Student: The target is deoxyuridine 5'-triphosphate nucleotidohydrolase from Desulfotalea psychrophila.

Target sequence: MEKKVEFLWLEGRETETLSLPAYETEGAAGMDVAACLDADCTIEPGDIVLIPTGFALAIPTGYEIQVRPRSGLAIKHGLTVVNAPGTIDADYRGEVGVGLINLGRQAVTIHHGDRIAQLVLAPVLQARWTVVTELEATERGAGGFGHTGV

Starting minibinder: GEEIEIASVPVSKEDRSARLLAAQALDWLHPDLFEGGTVTLRRFRSKRTGEPRYSAVLREGKISAYNYLTERQFRALIAAGNESAEEFLRAFQ

Computed backbone of the complex, before any changes:
């Protein structure tokens, strides 16, 4: 199932050499997004770098786009998205940025056009609280973190 | 080949004008999260089009943020941070 998302390449960036993010397979959940840089960016171990992508989005109401790490960068280099999953709200119109942290032991250099994260479109609901004085018991009860019964 | 000029402009928490310009230049960085640091400004030419382009790197400790600037934002940051801003801009043309 597909959902229309308006996509705008921003002016004054090196965007002509960047590809539109796309699903690589029919079953893909996310699309890789590239860095839009004017020079190489070296990320030392422990550093956080916010990297622009050169585009903005109009995400339809009822949806978000999540910014998630690429598995290869995370596993092989320790390079991950510091606030993963980063939420792009439906009413955000600024440039999409990727906050990377280097949890590895070696510096990692990002070049213009490198695929640095993936975008996942997801439906969202807003909660409305109903305040109560007690909760109905369940079979799980207060079984806690990670508990699924037994 | 592109000539790259870099100017570092200190930006303090108390400098509201510079803080607002830094926030605008780095669109997705919330202004209240910036405690102080430097903005390193670059003027360069697009490798593809030859057109002048402007960028900034905001640094605060181990956090860096990269963004492109409009020419207006670039000029305003130069003017806010350095008494020699006019000479710097003339060097770019």
């Amino acid at each position: 199932m597909e959902k229309k998302v308006e996509f705008l390449w921003l002016e004054g960036r090196e965007t002509e050499t960047l590809s539109l993010p796309a699903y690589e397979t029919e079953g893909a959940a996310g699309m890789d997004v590239a860095a839009c840089l004017d020079a190489d960016c070296t990320i030392e171990p422990g550093d956080i770098v916010l990297i622009p992508t050169g585009f903005a989005l109009a995400i339809p109401t009822g949806y978000e786009i999540q910014v998630r790490p690429r598995s290869g960068l995370a596993i092989k280099h320790g390079l991950t998205v510091v606030n993963a999953p980063g939420t792009i709200d439906a009413d955000y119109r600024g440039e999409v940025g990727v906050g990377l942290i280097n949890l590895g032991r070696q510096a990692v250099t990002i070049h213009h056009g490198d695929r640095i994260a993936q975008l996942v479109l997801a439906p969202v609901l807003q909660a409305r609280w109903t305040v109560v004085t007690e909760l109905e018991a369940t079979e799980r009860g207060a079984g806690g973190f990670g508990h699924t019964g037994v | 080949g592109e000539e790259i000029e870099i100017a570092s402009v200190p930006v303090s928490k108390e400098d509201r004008s510079a803080r607002l310009l830094a926030a605008q230049a780095l669109d997705w960085l919330h202004p209240d999260l910036f405690e102080g640091g430097t903005v390193t400004l670059r003027r360069f030419r697009s490798k593809r089009t030859g057109e002048p382009r402007y960028s900034a790197v905001l640094r605060e400790g181990k956090i860096s943020a990269y963004n492109y600037l409009t020419e207006r934002q670039f000029r305003a940051l130069i003017a806010a941070g350095n008494e020699s801003a006019e000479e710097f801009l003339r060097a770019f043309q």

Tutor: Every structure and binding effect here is computed rather than measured.

Student: What does leucine in place of the binder's Ile63 do?

Tutor: The variant ranks about the same, so the starting sequence remains the working design. On the binder's third strand, leucine keeps isoleucine's contact with target Ile48 and also reaches Leu50. Either hydrophobic side chain seems to suit this nonpolar patch.

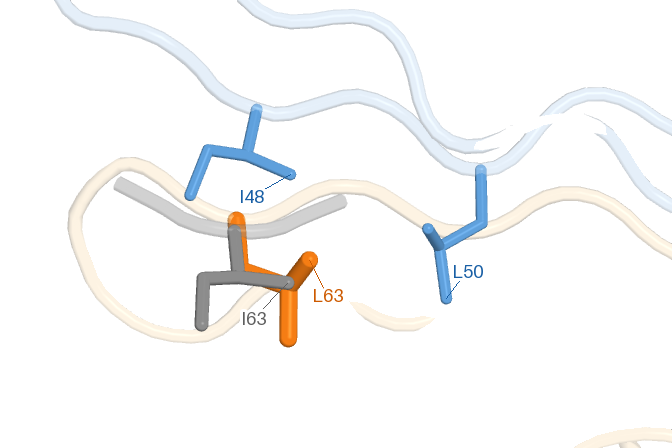
Leucine (orange) in place of Ile63 (gray), with target Ile48 and Leu50 in blue. Only one of the repeated predictions is pictured each time, with dashes for its possible hydrogen bonds; the text follows the consensus of the predictions, so the two can differ.

Student: And glutamate in place of Tyr68, on the same strand?

Tutor: It ranks far worse. Tyrosine lies against target Arg13, Cys36 and Asp38 and hydrogen-bonds to the backbone of Leu37 and Asp38. With glutamate, the binder cannot be placed reliably, perhaps because it loses the ring and brings negative charge near target Asp38.

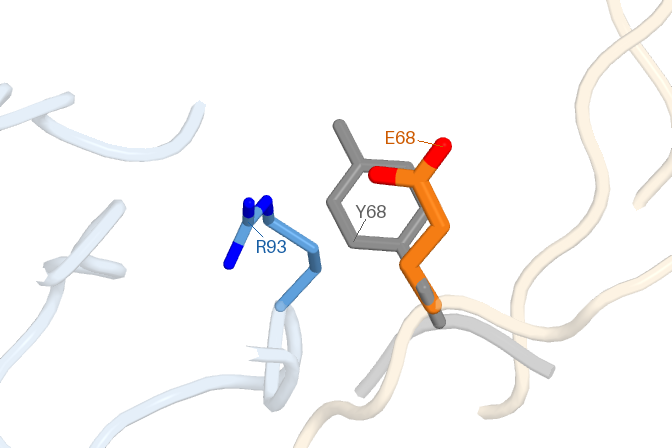
Glutamate in place of Tyr68, with target Arg93 and the old binder overlaid on the new pose.

Student: What about lysine in place of Arg48 with glutamine in place of Tyr68?

Tutor: The predicted effect is slightly negative. Lysine, in a loop, keeps target Glu16 but loses Thr17. Glutamine hydrogen-bonds with target Arg13 and Glu14, giving up tyrosine's contacts from Cys36 to Asp38, and binder Arg42 loses its salt bridge to Asp38. A neutral side chain may be easier to accommodate at 68 than a charged one.

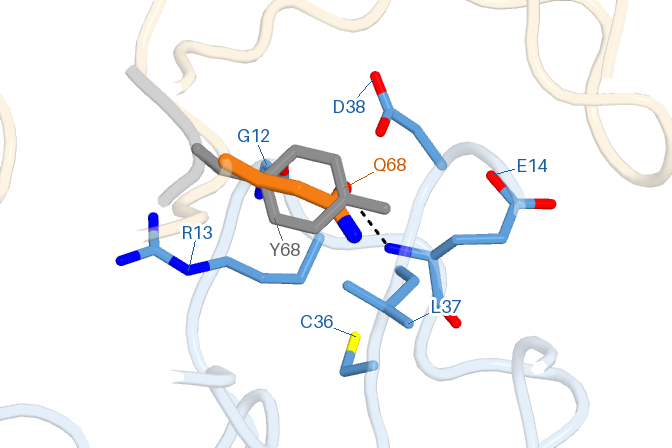
Glutamine in place of Tyr68, with target Arg13, Glu14 and Asp38.

Student: Glycine in place of Ala18, glutamate in place of Asp27 and arginine in place of Lys62?

Tutor: The ranking hardly moves. Position 18 has no lasting target contact, and either acid at 27 only grazes the surface. Arginine trades lysine's salt bridge with target Asp47 for a hydrogen bond to the Gly46 backbone, while keeping the backbone pairing with Ile48.

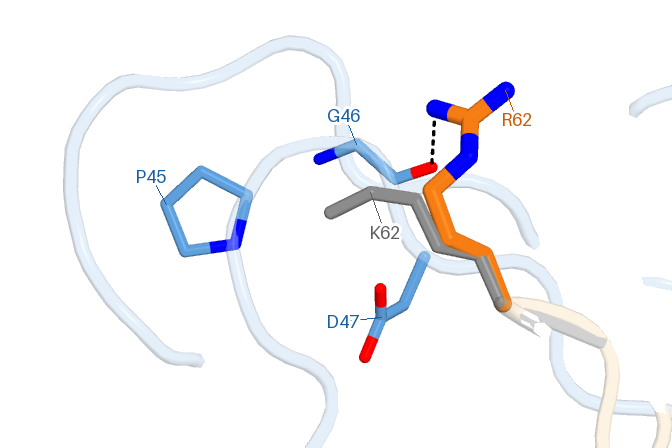
Arginine in place of Lys62, with target Gly46 and Asp47.

Student: How does serine in place of Leu26 fare?

Tutor: The modelled interaction gets stronger, and this becomes the working design. Neither residue, in the binder's first helix, touches the target consistently, so contacts don't explain the gain.

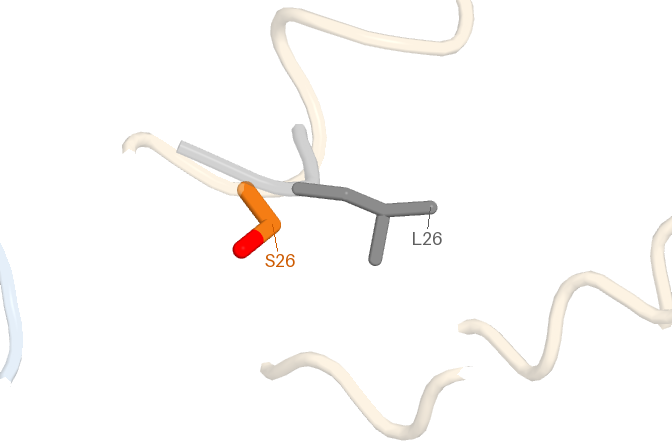
Serine in place of Leu26, with no target residue close enough to show.

Student: Histidine in place of Trp28, glutamine in place of Phe44 and glycine in place of Ser64?

Tutor: That ranks far lower, with no dependable placement. Previously, Trp28 covers target Leu50, Ile51, Pro52, Glu95 and Gly97, Phe44 meets target Asp38, and Ser64 pairs with the target backbone at Ile48 and Leu50. Losing aromatic surface or loosening the strand with glycine could be responsible, but these effects can't be separated.

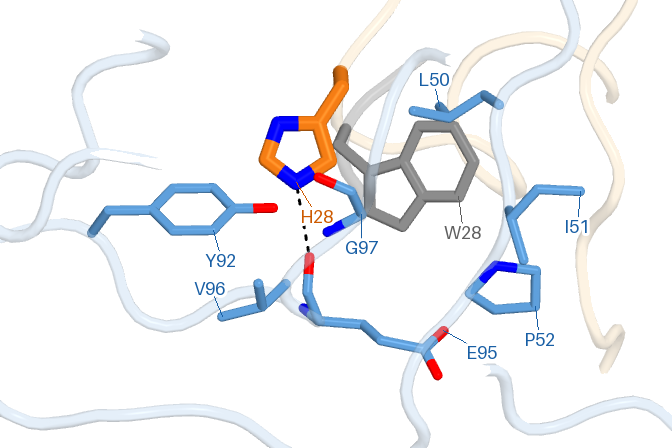
Histidine in place of Trp28, with target Leu50, Pro52 and Glu95.

Student: What about only glutamate in place of Trp28?

Tutor: The predicted effect is neutral, and the change isn't kept. Tryptophan's broad packing gives way to a hydrogen bond with target Asn83, while neighboring binder residues reach target Asp89, Tyr92 and Gly97. This loop can apparently compensate by settling differently.

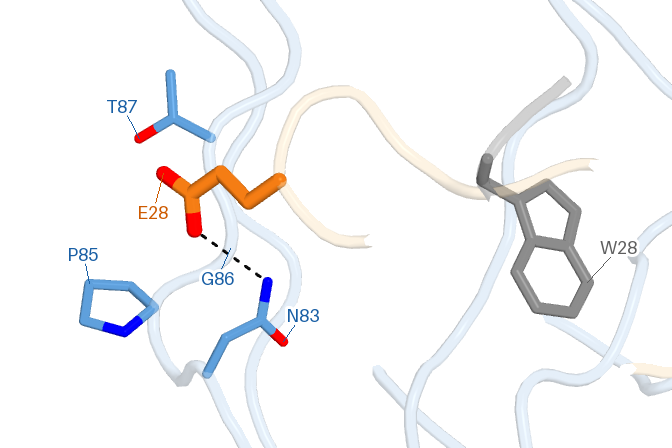
Glutamate in place of Trp28, with target Asn83 and the old binder overlaid on the new pose.

Student: Asparagine in place of Phe44, tyrosine in place of Ser64 and leucine in place of Tyr66?

Tutor: It ranks level with the working design. Asparagine hydrogen-bonds to target Asp38's backbone where phenylalanine offered packing. Leucine loses target Leu37, Cys41 and Val49, but the new tyrosine picks up the latter two, possibly offsetting that. Both strand positions keep their backbone pairing.

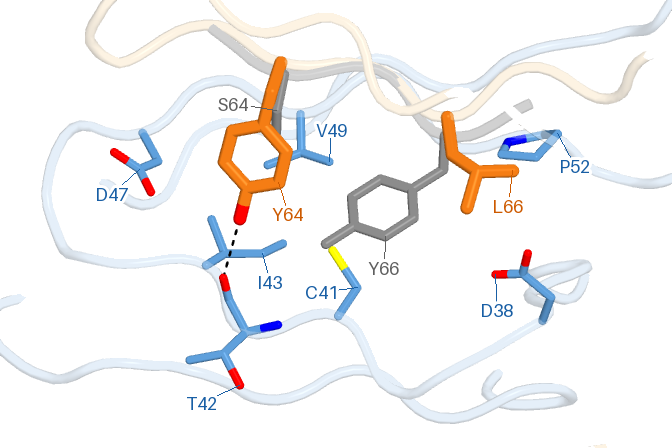
Tyrosine in place of Ser64 and leucine in place of Tyr66, with target Cys41, Val49 and Pro52.

Student: Phenylalanine in place of Asp27, glutamate in place of Trp28 and tryptophan in place of Tyr68?

Tutor: This variant ranks higher, and all three changes carry forward. The binder shifts, leaving positions 27 and 28 without steady contacts. Trp68 retains tyrosine's packing, extends it to target Glu14, Leu37 and Pro52, and hydrogen-bonds to the Cys36 backbone instead. The larger ring plausibly fills this site better, though its contribution isn't isolated.

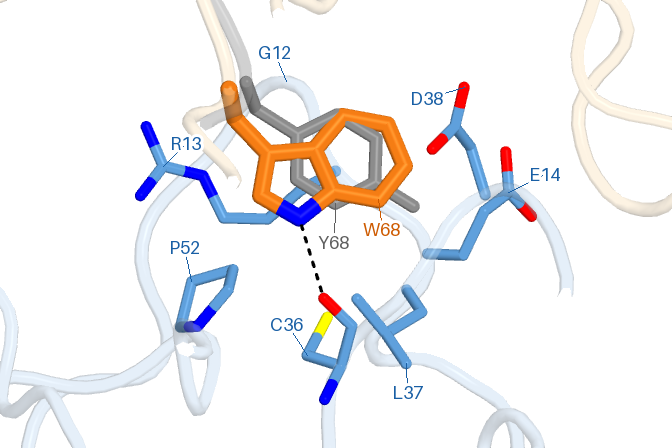
Tryptophan in place of Tyr68, with target Arg13, Cys36, Asp38 and Pro52.

Student: Lysine in place of Arg53, on the second strand?

Tutor: The modelled interaction is essentially unchanged, so arginine stays. Lysine preserves the salt bridge to target Glu14, and binder Arg48 takes over the one to Glu16. Either positive side chain seems to suit this acidic target loop.

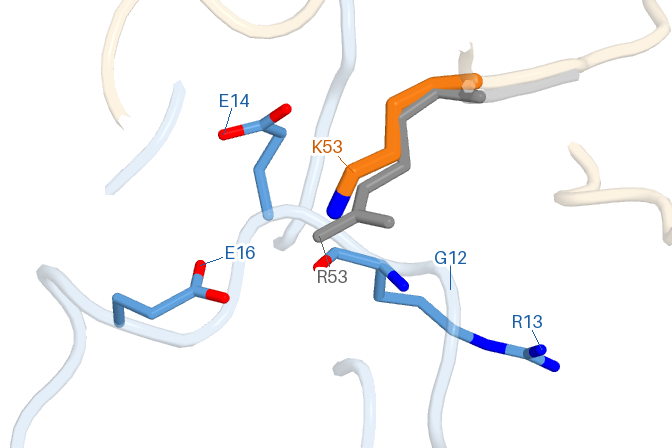
Lysine in place of Arg53, with target Glu14 and Glu16.

Student: And valine in place of Tyr66?

Tutor: It ranks much the same. Valine loses target Cys41 and Val49 but still touches Leu37 and Pro52 and pairs with Leu50's backbone. That pairing may matter more than side-chain size.

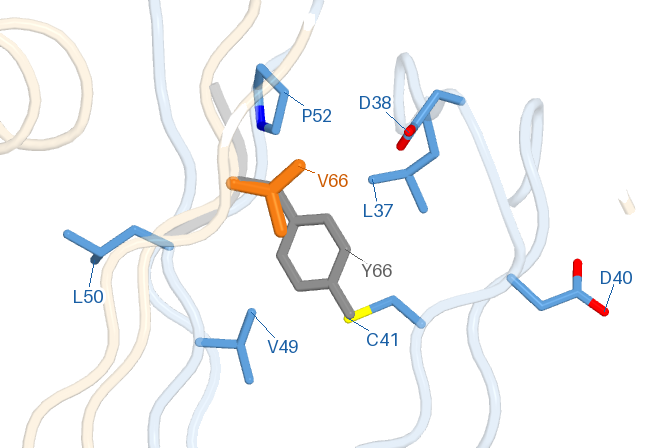
Valine in place of Tyr66, with target Leu37, Cys41, Val49 and Pro52.

Student: Tyrosine in place of Leu29, arginine in place of Ser64 and tryptophan in place of Ala65?

Tutor: Together they have little predicted effect. Tyrosine newly reaches target Leu50 and Asn83, arginine adds a salt bridge to Asp47, and tryptophan rests on Leu50 as alanine did. Contacts lost elsewhere, including binder Arg53's bridge to target Glu16, may cancel the additions.

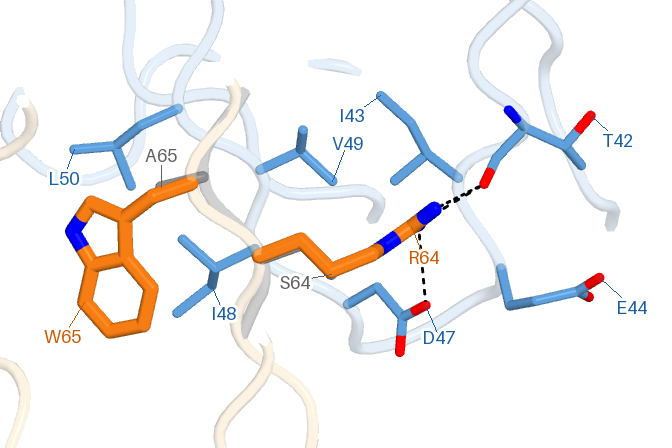
Arginine in place of Ser64 and tryptophan in place of Ala65, with target Asp47 and Leu50.

Student: Arginine in place of Leu20 with alanine in place of Pro31?

Tutor: The ranking holds steady, and neither is kept. These helix and loop positions make no persistent target contact before or after.

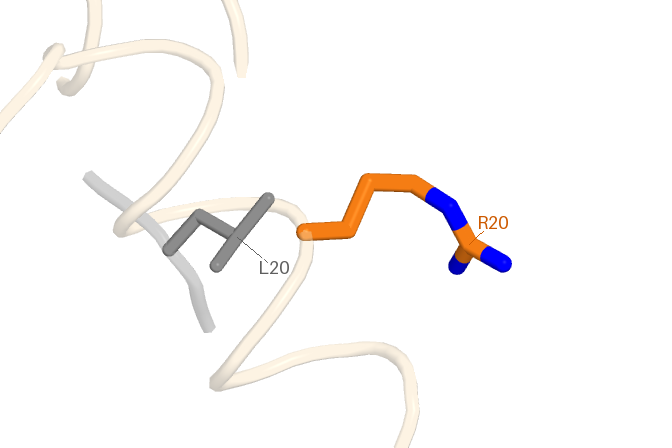
Arginine in place of Leu20, with the old binder overlaid on the new pose and no target residue nearby.

Student: Tyrosine in place of Lys62 and arginine in place of Trp68?

Tutor: The predicted effect is strongly negative, and no convincing bound arrangement emerges. Lys62 had lain against target Asp47, and Trp68 across the site around target Arg13 and Cys36. Replacing that ring with a charge echoes the glutamate variant at 68, although the change at 62 may contribute.

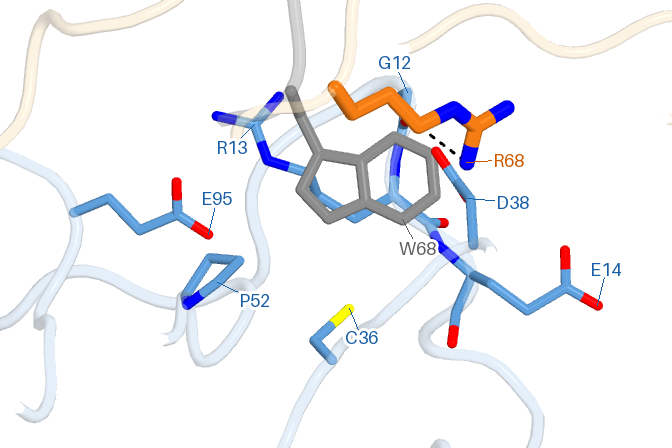
Arginine in place of Trp68, with target Arg13, Cys36 and Asp38.

Student: Arginine in place of Leu20, now with alanine in place of His30?

Tutor: It ranks slightly better, and both join the working design. Neither position contacts the target steadily, but binder Phe27 now settles against target Ile51, Pro52 and Glu95, suggesting an indirect effect on the loop.

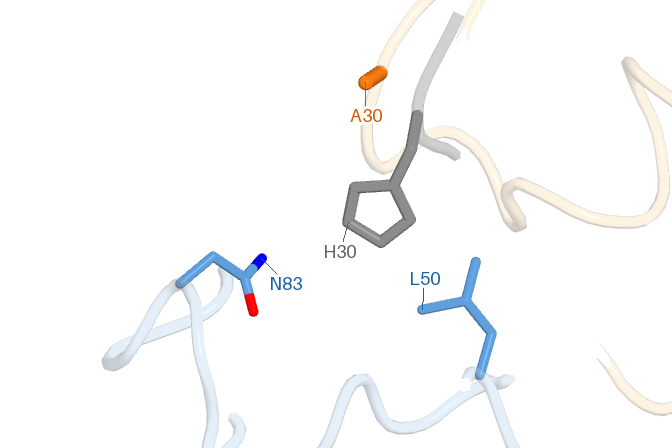
Alanine in place of His30, with target Leu50 and Asn83.

Student: Valine in place of Ile4 and alanine in place of Pro31?

Tutor: The modelled interaction gets weaker. Neither loop position has a stable target contact, yet binder Phe27 leaves target Leu50, Ile51 and Pro52. New hydrogen bonds to target Arg13 and Glu95 apparently don't make up for that hydrophobic packing.

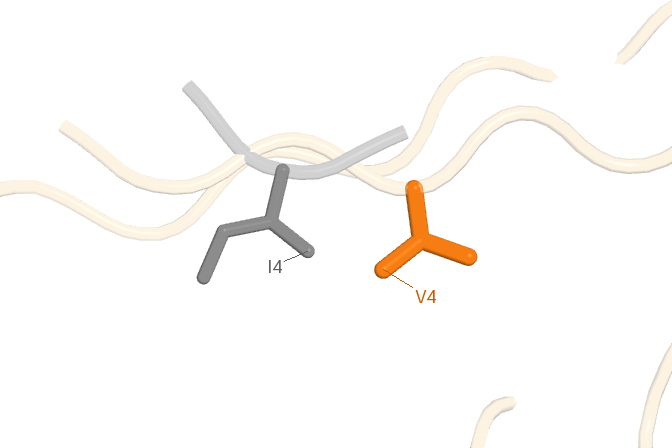
Valine in place of Ile4, with the old binder overlaid on the new pose and no target residue nearby.

Student: Which design ranks best overall?

Tutor: The one carrying Arg20, Ser26, Phe27, Glu28, Ala30 and Trp68. It ranks far better than the start, with moderate confidence in its predicted interface.

Final sequence: GEEIEIASVPVSKEDRSARRLAAQASFELAPDLFEGGTVTLRRFRSKRTGEPRYSAVLREGKISAYNWLTERQFRALIAAGNESAEEFLRAFQ

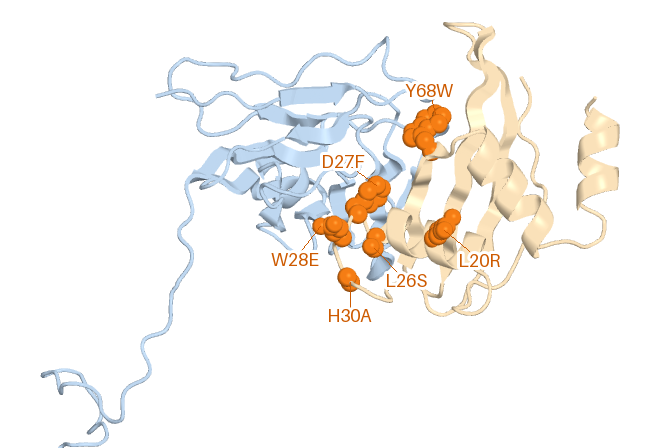
The final complex, with the target pale blue, the binder pale orange and changed side chains as orange spheres.

Student: So what does this target want from a binder?

Tutor: The predictions favor backbone pairing from binder positions 62, 64 and 66 to target Ile48 and Leu50. Side chains there can vary, and extra bulk brings no clear benefit. At 68, they favor a large, uncharged aromatic that can hydrogen-bond to the target backbone around Cys36 to Asp38.

Positive side chains at binder 42, 48 and 53 complement target Asp38, Glu14 and Glu16. Hydrophobic loop residues, notably Phe27, cover target Leu50 to Pro52, and seem sensitive to changes outside the interface.

The predictions argue most against charge at 68. More tentatively, they disfavor pulling Phe27 off its patch, or putting glycine in the pairing strand while removing aromatic contacts.